Learning a nanobody interface one mutant at a time: the YcgR PilZN domain

The target is the PilZN domain-containing type III secretion system flagellar brake protein YcgR from Nitrospinota.
Target sequence (possibly one domain of the protein): MAIESADIPFVMGQKVTATIRGEVFSVCIRGWLKGQYVITDLPKVGGDVYRVAPQTGVQIHFIKDGLFVNFKSSASYALAQAISLLVIEYPRNADMHNLRKFERFKANIPATFFMKKVIKNLKIPELSGISAQAGR
Starting nanobody, numbered like the target, sequentially from its first residue: QVQLQESGGGLVQPGGSLRLSCAASGLTFSILFMSWYRQAPGKERELVATTLLDPSLTQYADSVKGRFTISRDNAKNTVSLQMNSLKPEDTAVYYCNLGVDSGFGTEEYWGQGTQVTVSS

Here is the predicted structure of the unmutated complex.
Amino acid sequence: MAIESADIPFVMGQKVTATIRGEVFSVCIRGWLKGQYVITDLPKVGGDVYRVAPQTGVQIHFIKDGLFVNFKSSASYALAQAISLLVIEYPRNADMHNLRKFERFKANIPATFFMKKVIKNLKIPELSGISAQAGR
Amino acid sequence: QVQLQESGGGLVQPGGSLRLSCAASGLTFSILFMSWYRQAPGKERELVATTLLDPSLTQYADSVKGRFTISRDNAKNTVSLQMNSLKPEDTAVYYCNLGVDSGFGTEEYWGQGTQVTVSS
Repeated sequence: MAIESADIPFVMGQKVTATIRGEVFSVCIRGWLKGQYVITDLPKVGGDVYRVAPQTGVQIHFIKDGLFVNFKSSASYALAQAISLLVIEYPRNADMHNLRKFERFKANIPATFFMKKVIKNLKIPELSGISAQAGR
Repeated sequence: QVQLQESGGGLVQPGGSLRLSCAASGLTFSILFMSWYRQAPGKERELVATTLLDPSLTQYADSVKGRFTISRDNAKNTVSLQMNSLKPEDTAVYYCNLGVDSGFGTEEYWGQGTQVTVSS
């Protein structure tokens, strides 16, 4: 029996709330690869990039078509040169509240998405993977 | 501990307006979303409107779009629902709903409800 929960319904450009070290930011989703990473804008404070060290906790929440999504993850790295992006680990699970259908559940991403793809494809996860998945 | 108190319900003629308010007290955690639901006699409770911490993240039921507006007053920890062009089909008990980050997930709290009756 499959206990596969629903995928996290990311949409390119989806505005989300990111909470990092207790500070709240509004950023957009810029890309993802299931089981590997999610990419957002790098937050800014007063026009300056907000520095995010690897393994810093990152909480994301948003709503899409009545589905409230909330998950915690951790930063992998930030790009703060020619482009300003934050790369976080793809979450292992997420809380989902379907506010329209009064359904509440957790999305659990199978471990196979994390282990095989990360090991075989681990290189500097620059924007190439972003373009392949999000550049549509 | 967390308590929600709705107000602003009442009797109104078709085409009229009402403004519901929901005040939250006892908050110890961050509010993730605030919503209004309604339930007419003999029917299932339905989502009317929801708004997140970022108010640009707001959604409405199709049946109320263009007529109802949800808004949030962070200074008062209050969410409001402006209801215009009311129809008899809007008659229901309206419930405030709050989603809070408990550290272990999203916990929801509910108000006791306020009656809205649209009748000539």
Structures and outcomes alike are computed, not measured: each effect on binding is a prediction drawn from a modelled interface.

Q: The starting design is the first current lead. In its CDR3, the edit F104Y adds a hydroxyl to an aromatic ring. Does the mutant move in the ranking?
A: It ranks level with the current lead, which stays. F104 only grazes the target's K106, and Y104 does little more, lightly touching D95 and K106. A position with so little contact probably has little to lose or gain from one hydroxyl.

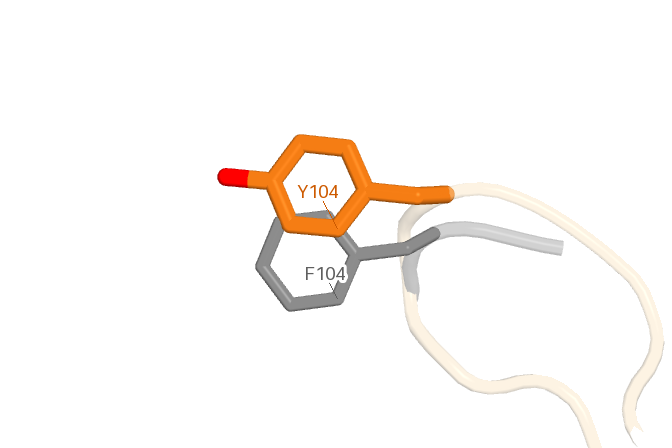
Close-up of F104Y, with the old side chain in gray and the new one in orange; no target residue is close enough to be drawn. These views use one predicted model apiece and draw its polar contacts as dashes; the discussion ignores those that don't recur across predictions.

Q: Two edits come together next, D54N in CDR2 and G103R in CDR3. How does the double mutant compare?
A: It ranks lower, so neither edit is kept. D54 hydrogen-bonds to the target's S26, while N54 makes only light contact with T17 and S26. G103 grazes K72, and R103 finds no lasting partner. The pose also shifts, and L47, Q59 and E108 each lose a contact. Losing the aspartate's charge may matter, but the pairing hides which edit is responsible.

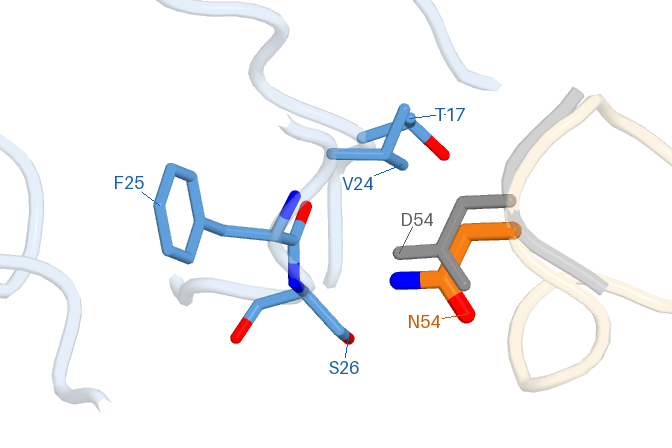
Close-up of D54N near the target's T17, V24, F25 and S26, with the old binder laid onto the new pose.

Q: Further along CDR3, T106E replaces a small polar residue with a longer, negatively charged one. What does the prediction say?
A: The mutant comes out far behind, and the current lead stands. T106 sits against the target's F68 and H97, and its backbone hydrogen-bonds to D95. With E106 the model finds no placement it can trust, so no new contacts can be read. A likely problem is a second negative charge close to D95.

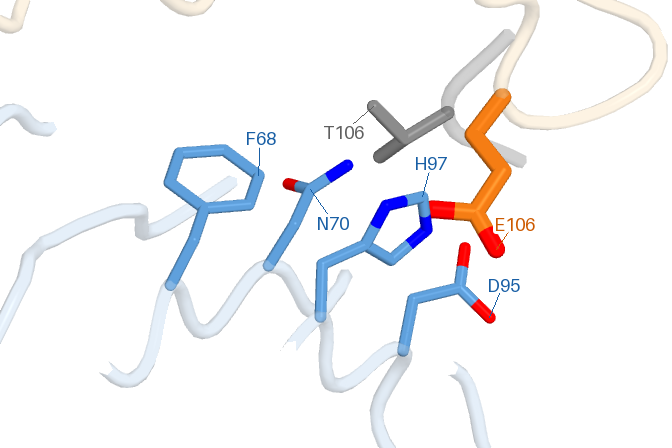
Close-up of T106E, laid onto the earlier pose, with the target's F68, N70, D95 and H97.

Q: In CDR2, L53Q trades a greasy side chain for a polar one. Is that a good exchange here?
A: The mutant ranks higher and becomes the current lead, carrying Q53 forward. L53 touches the target's V24 and H61 only lightly. Q53 hydrogen-bonds to H61 and rests against it, in a slightly different pose. A polar amide probably suits this histidine better than leucine does.

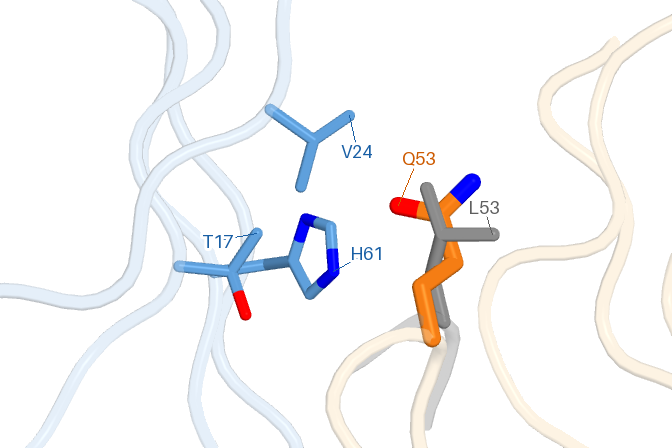
Close-up of L53Q near the target's T17, V24 and H61, with the old binder laid onto the new pose.

Q: Two more CDR2 edits arrive as a pair, L52D and L57M. Where does this mutant land?
A: It comes out ahead in the prediction, and both edits join the current lead. L52 lies against the target's H61, F62, I63 and F68; D52 keeps only I63 from that packing but hydrogen-bonds to T17 and H61. M57 gives up K15, keeps V16 and adds T17 and F62. The pose shifts too, with contacts gained at L32 and R45 and one lost at Q59. Aspartate can form hydrogen bonds that leucine cannot, but the gain belongs to the pair.

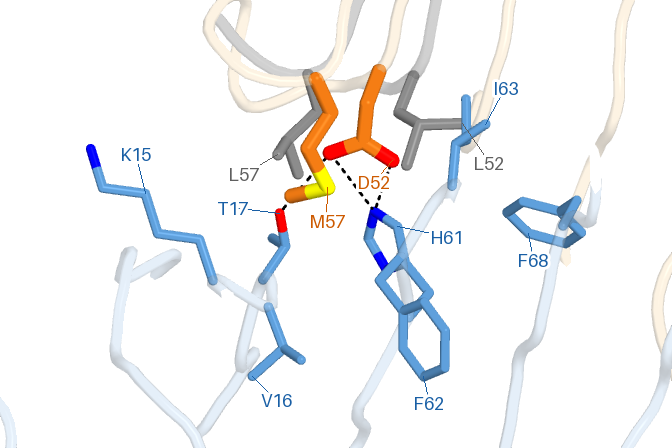
Close-up of L52D and L57M with the target's K15, V16, T17, H61, F62, I63 and F68.

Q: The next mutant combines D52N in CDR2 with G105D in CDR3. One edit removes a negative charge and the other adds one. What follows?
A: It ranks far lower, and the current lead keeps D52 and G105. D52 bonds to the target's T17 and H61 and touches I63, while G105 only brushes D95. Neither new residue can be placed reliably. D105 may be repelled by the like charge of D95, though the effect of D52N cannot be separated from it.

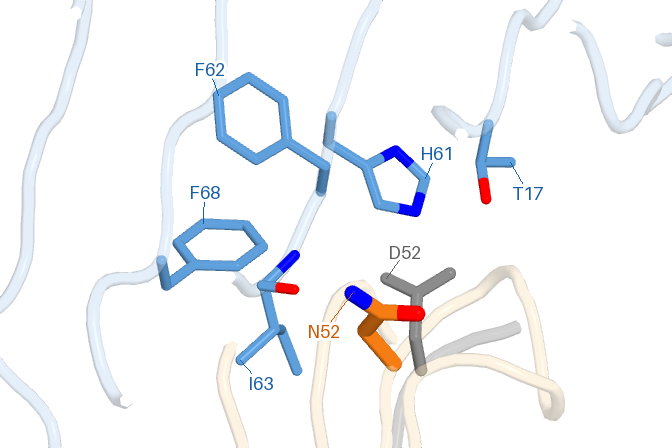
Close-up of D52N, laid onto the earlier pose, with the target's T17, H61, F62, I63 and F68.

Q: E108D, in CDR3, keeps the charge but shortens the side chain. Does length matter?
A: Not noticeably: the mutant ranks about even, and E108 stays in the current lead. E108 hydrogen-bonds to the target's H97 and rests against it, whereas D108 forms a salt bridge with R104. The pose shifts, and R45 and W110 both lose F105. Retaining a negative charge near these residues may be what keeps the ranking steady.

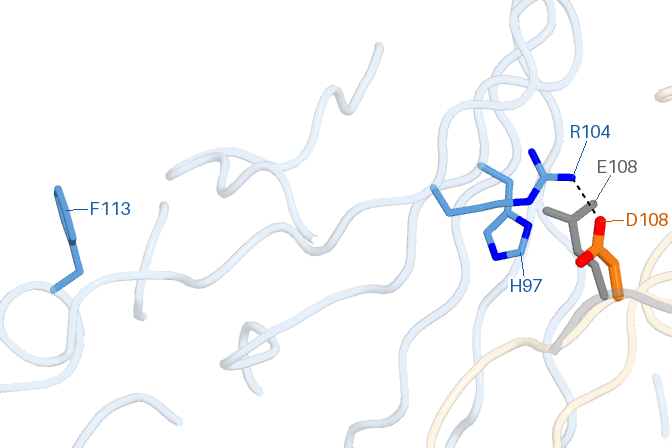
Close-up of E108D with the target's H97, R104 and F113.

Q: L32S, in CDR1, swaps a greasy side chain for a small polar one. Can the interface absorb it?
A: The prediction says no: the mutant falls far behind, and L32 remains. L32 lies against the target's H61, F68 and N70, and the model has no dependable placement for S32. Serine is probably too small and too polar to replace leucine beside F68.

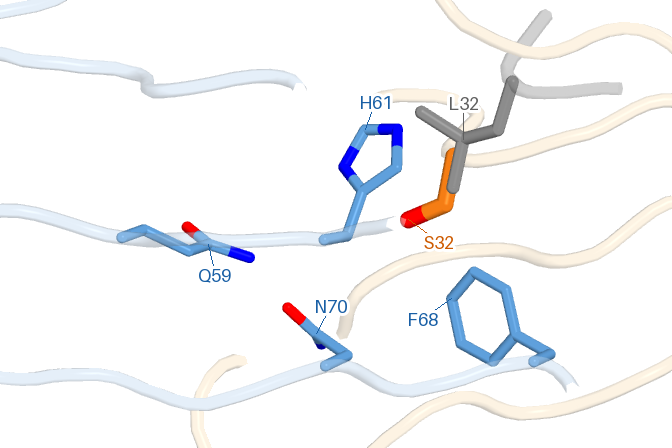
Close-up of L32S with the target's Q59, H61, F68 and N70.

Q: Now D52E in CDR2 lengthens an acid, and F104W in CDR3 enlarges an aromatic ring. How does the pair fare?
A: It ranks higher, and both edits enter the current lead. E52 keeps the hydrogen bonds to the target's T17 and H61 and the contact with I63, and adds packing against H61 and F62. F104 has no lasting contact, while W104 hydrogen-bonds to K106 through its backbone. The pose shifts, and R45, M57 and W110 each lose a contact. Glutamate's extra length may help it cover more surface, but the two edits are not separated here.

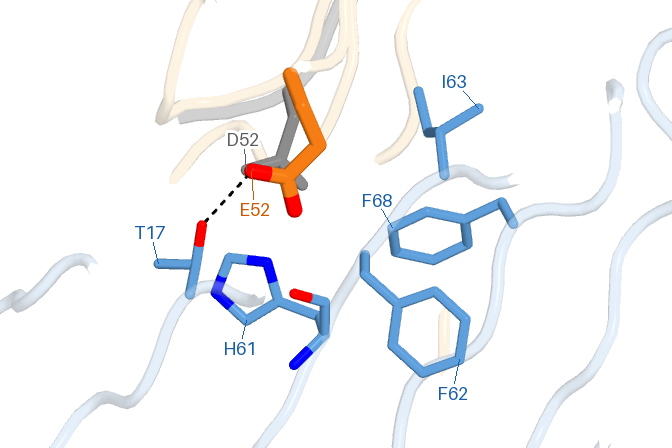
Close-up of D52E with the target's T17, H61, F62, I63 and F68.

Q: Two CDR3 edits, D101W and T106L, both bring in greasier side chains. Does the mutant profit?
A: It ranks lower, and the current lead is unchanged. D101 hydrogen-bonds to the target's Q59; W101 instead lies against Q59, N70 and K72. T106 now also hydrogen-bonds to N70, besides its contacts with F68, H97 and D95. L106 keeps F68 and gains a backbone bond to R104, but loses the rest. Leucine's side chain cannot hydrogen-bond to N70, which may contribute, though the edits came together.

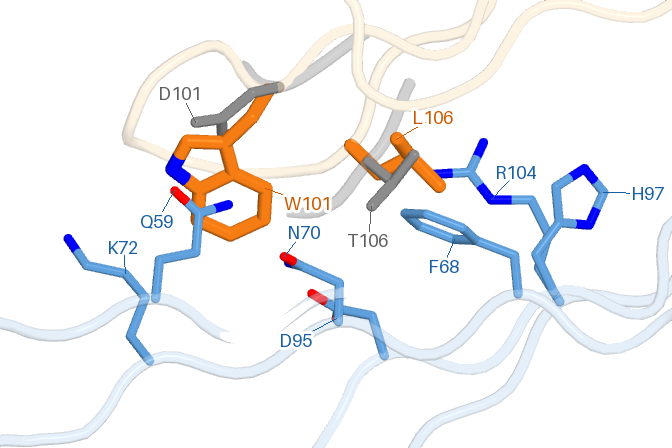
Close-up of D101W and T106L with the target's Q59, F68, N70, K72, D95, H97 and R104.

Q: What if two side chains are removed at once, with F33G in CDR1 and E108G in CDR3?
A: The mutant comes out far behind, so F33 and E108 stay. F33 rests on the target's F68 and L99, while E108 contacts H97 and forms a salt bridge with R104. Neither glycine can be placed with confidence. Glycine offers neither an aromatic ring nor a charge, but the pair does not show which loss hurts more.

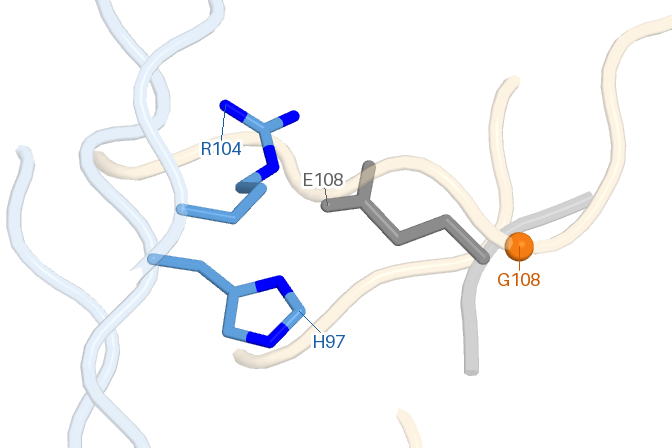
Close-up of E108G, laid onto the earlier pose, with the target's H97 and R104.

Q: L32F in CDR1 and Q53R in CDR2 both put in larger side chains. Do they change the ranking?
A: The mutant matches the current lead without displacing it. F32 keeps L32's contacts with the target's H61, F68 and N70 and adds Q59. R53 loses the hydrogen bond to H61 but still touches it, along with V24. D101 loses its bond to Q59. Phenylalanine is greasy like leucine, which may be why position 32 accepts it.

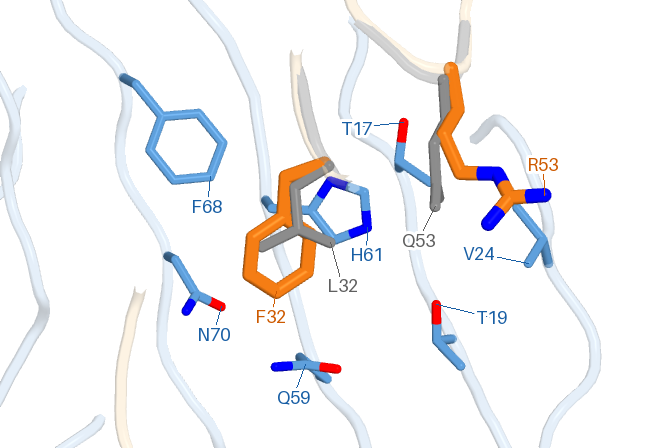
Close-up of L32F and Q53R with the target's T17, T19, V24, Q59, H61, F68 and N70.

Q: Back at position 106 in CDR3, T106Y brings in a large aromatic residue that still has a hydroxyl. Is it an improvement?
A: The mutant ranks lower, and T106 stays. Y106 still lies against the target's F68 and now D95, but T106's contacts with H97 and N70 and its backbone bond to D95 are gone. The pose shifts, and E108 loses its packing on H97. Tyrosine may simply be too bulky here.

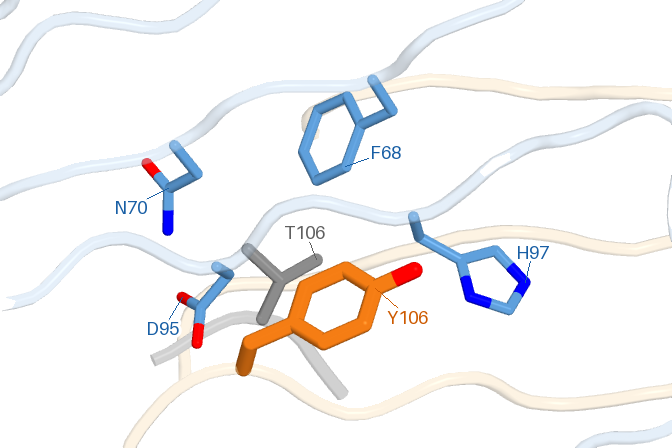
Close-up of T106Y near the target's F68, N70, D95 and H97, with the old binder laid onto the new pose.

Q: T106S goes the other way, to a slightly smaller residue with the same hydroxyl group. Is that close enough?
A: Not in the prediction, where this mutant too falls behind the current lead. S106 hydrogen-bonds to the target's D95 and R104 through both backbone and side chain, yet it loses N70 and the packing against F68 and H97. Serine lacks threonine's methyl group, a plausible reason for the lost packing.

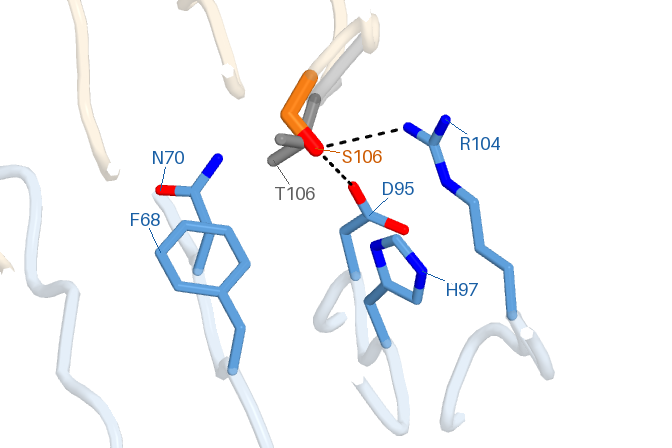
Close-up of T106S with the target's F68, N70, D95, H97 and R104.

Q: In CDR2, E52S replaces a long acid with a short polar residue. What does it cost?
A: A great deal: the mutant ranks far lower, and E52 is retained. E52 bonds to the target's T17 and H61 and covers H61, F62 and I63; S52 reaches only I63. Q53 also loses its hydrogen bond to H61, while T106 gains a backbone bond to R104. Serine is probably too small to fill this site.

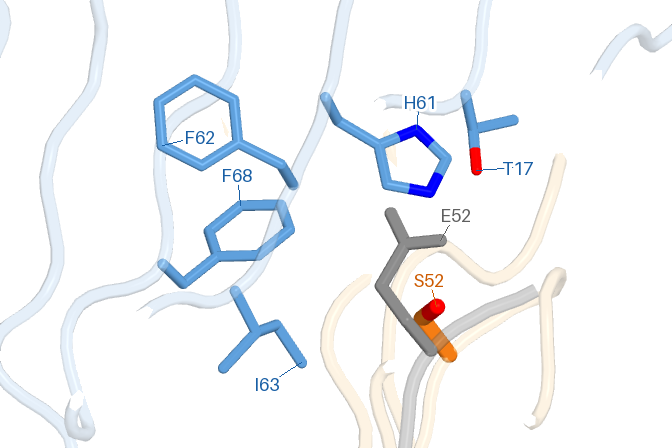
Close-up of E52S with the target's T17, H61, F62, I63 and F68.

Q: S35L in CDR1 and D54P in CDR2 are tried together. Does the mutant hold its place?
A: It drops far behind, and neither edit is kept. L35 packs against the target's L99, which S35 only grazes. P54 loses D54's hydrogen bond to S26 and leaves light touches on T17, V24, F25 and S26. The pose shifts, with some contacts gained, but L47 and T50 lose L99 and E52 loses T17. Proline's side chain cannot replace the aspartate's hydrogen bond, though S35L may share the blame.

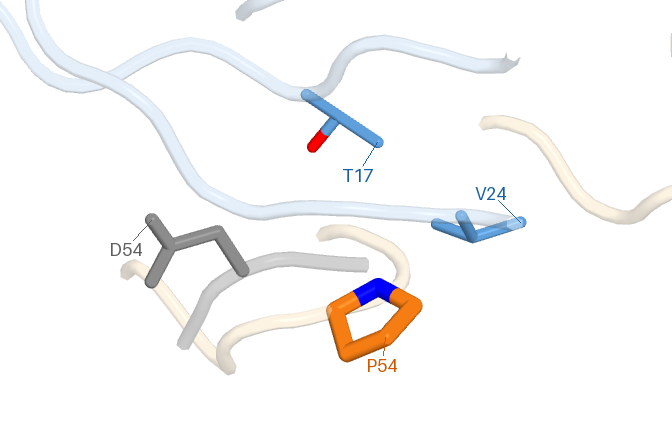
Close-up of D54P near the target's T17 and V24, with the old binder laid onto the new pose.

Q: E52L puts a greasy side chain where the acid sits in CDR2. Which way does the ranking go?
A: Neither way: the mutant is about even, and the current lead keeps E52. L52 gives up the hydrogen bonds to the target's T17 and H61 but covers H61, F62, I63 and F68. S56 and M57 gain contacts, while L32 and Q53 each lose one to H61. Broad greasy packing may make up for the missing hydrogen bonds.

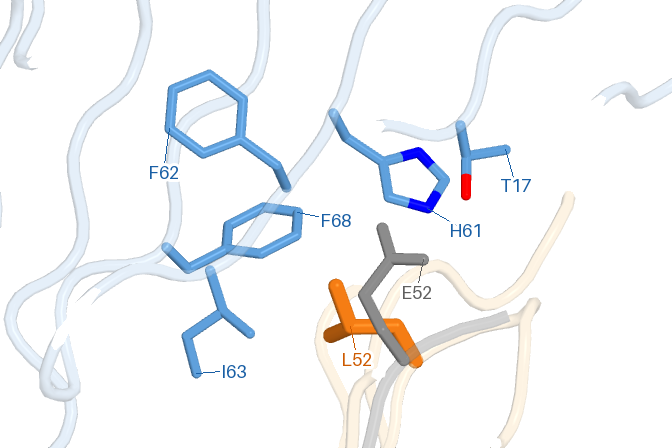
Close-up of E52L with the target's T17, H61, F62, I63 and F68.

Q: Lastly, T50V in CDR2 comes with T106R in CDR3. Does a positive charge at 106 do better?
A: The mutant ranks lower, and the current lead stands. V50 keeps T50's contacts with the target's I63 and L99. R106 touches F68, D95 and H97 and forms a salt bridge with D95, but loses the bond to N70 and the backbone bond to D95. The pose shifts, and Q53 and E108 lose contacts. Opposite charges do pair up here, so the contacts alone do not fully explain the result.

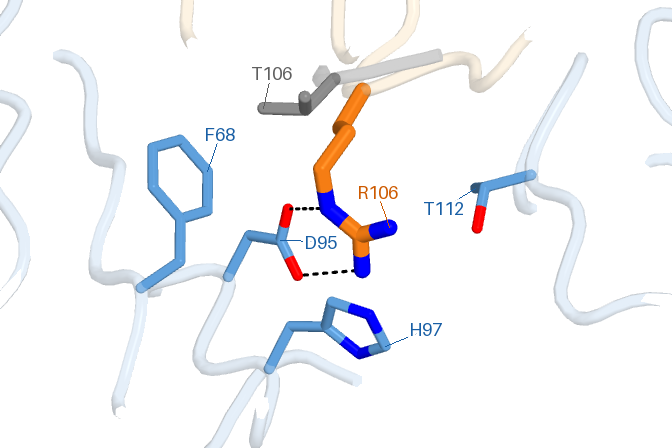
Close-up of T106R near the target's F68, D95, H97 and T112, with the old binder laid onto the new pose.

The overall best is therefore the mutant that brought in D52E and F104W. It differs from the start by L52E, L53Q, L57M and F104W, and is predicted to rank far higher.
Final design: QVQLQESGGGLVQPGGSLRLSCAASGLTFSILFMSWYRQAPGKERELVATTEQDPSMTQYADSVKGRFTISRDNAKNTVSLQMNSLKPEDTAVYYCNLGVDSGWGTEEYWGQGTQVTVSS

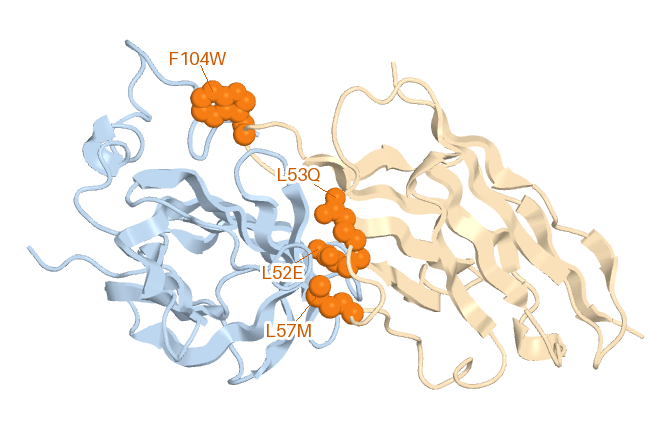
The whole final complex, with the target in pale blue, the binder in pale orange and the side chains that differ from the start as orange spheres.

What does this target want from a binder? The predictions favor a greasy side chain at 32, against the target's H61 and F68: leucine serves, phenylalanine is tolerated alongside Q53R, and serine fails. Position 52 wants enough side chain to cover H61, F62 and I63, with glutamate and leucine about equal and serine far worse. At 53, glutamine beats leucine beside H61.

Threonine at 106 is the choice to protect. Glutamate, tyrosine and serine each rank lower alone, as do leucine and arginine in pairs. Near H97 and R104, position 108 accepts either acid; glycine there was tried only together with F33G, and that pair fares badly. Aspartate at 54, bonded to S26, also looks worth keeping, though both of its replacements came with a second edit. The benefits of M57 and W104 are likewise unproven on their own.

The main things to avoid are small polar residues at 32 or 52, any tested substitute at 106, and the assumption that one new contact, even a salt bridge, makes up for several lost ones.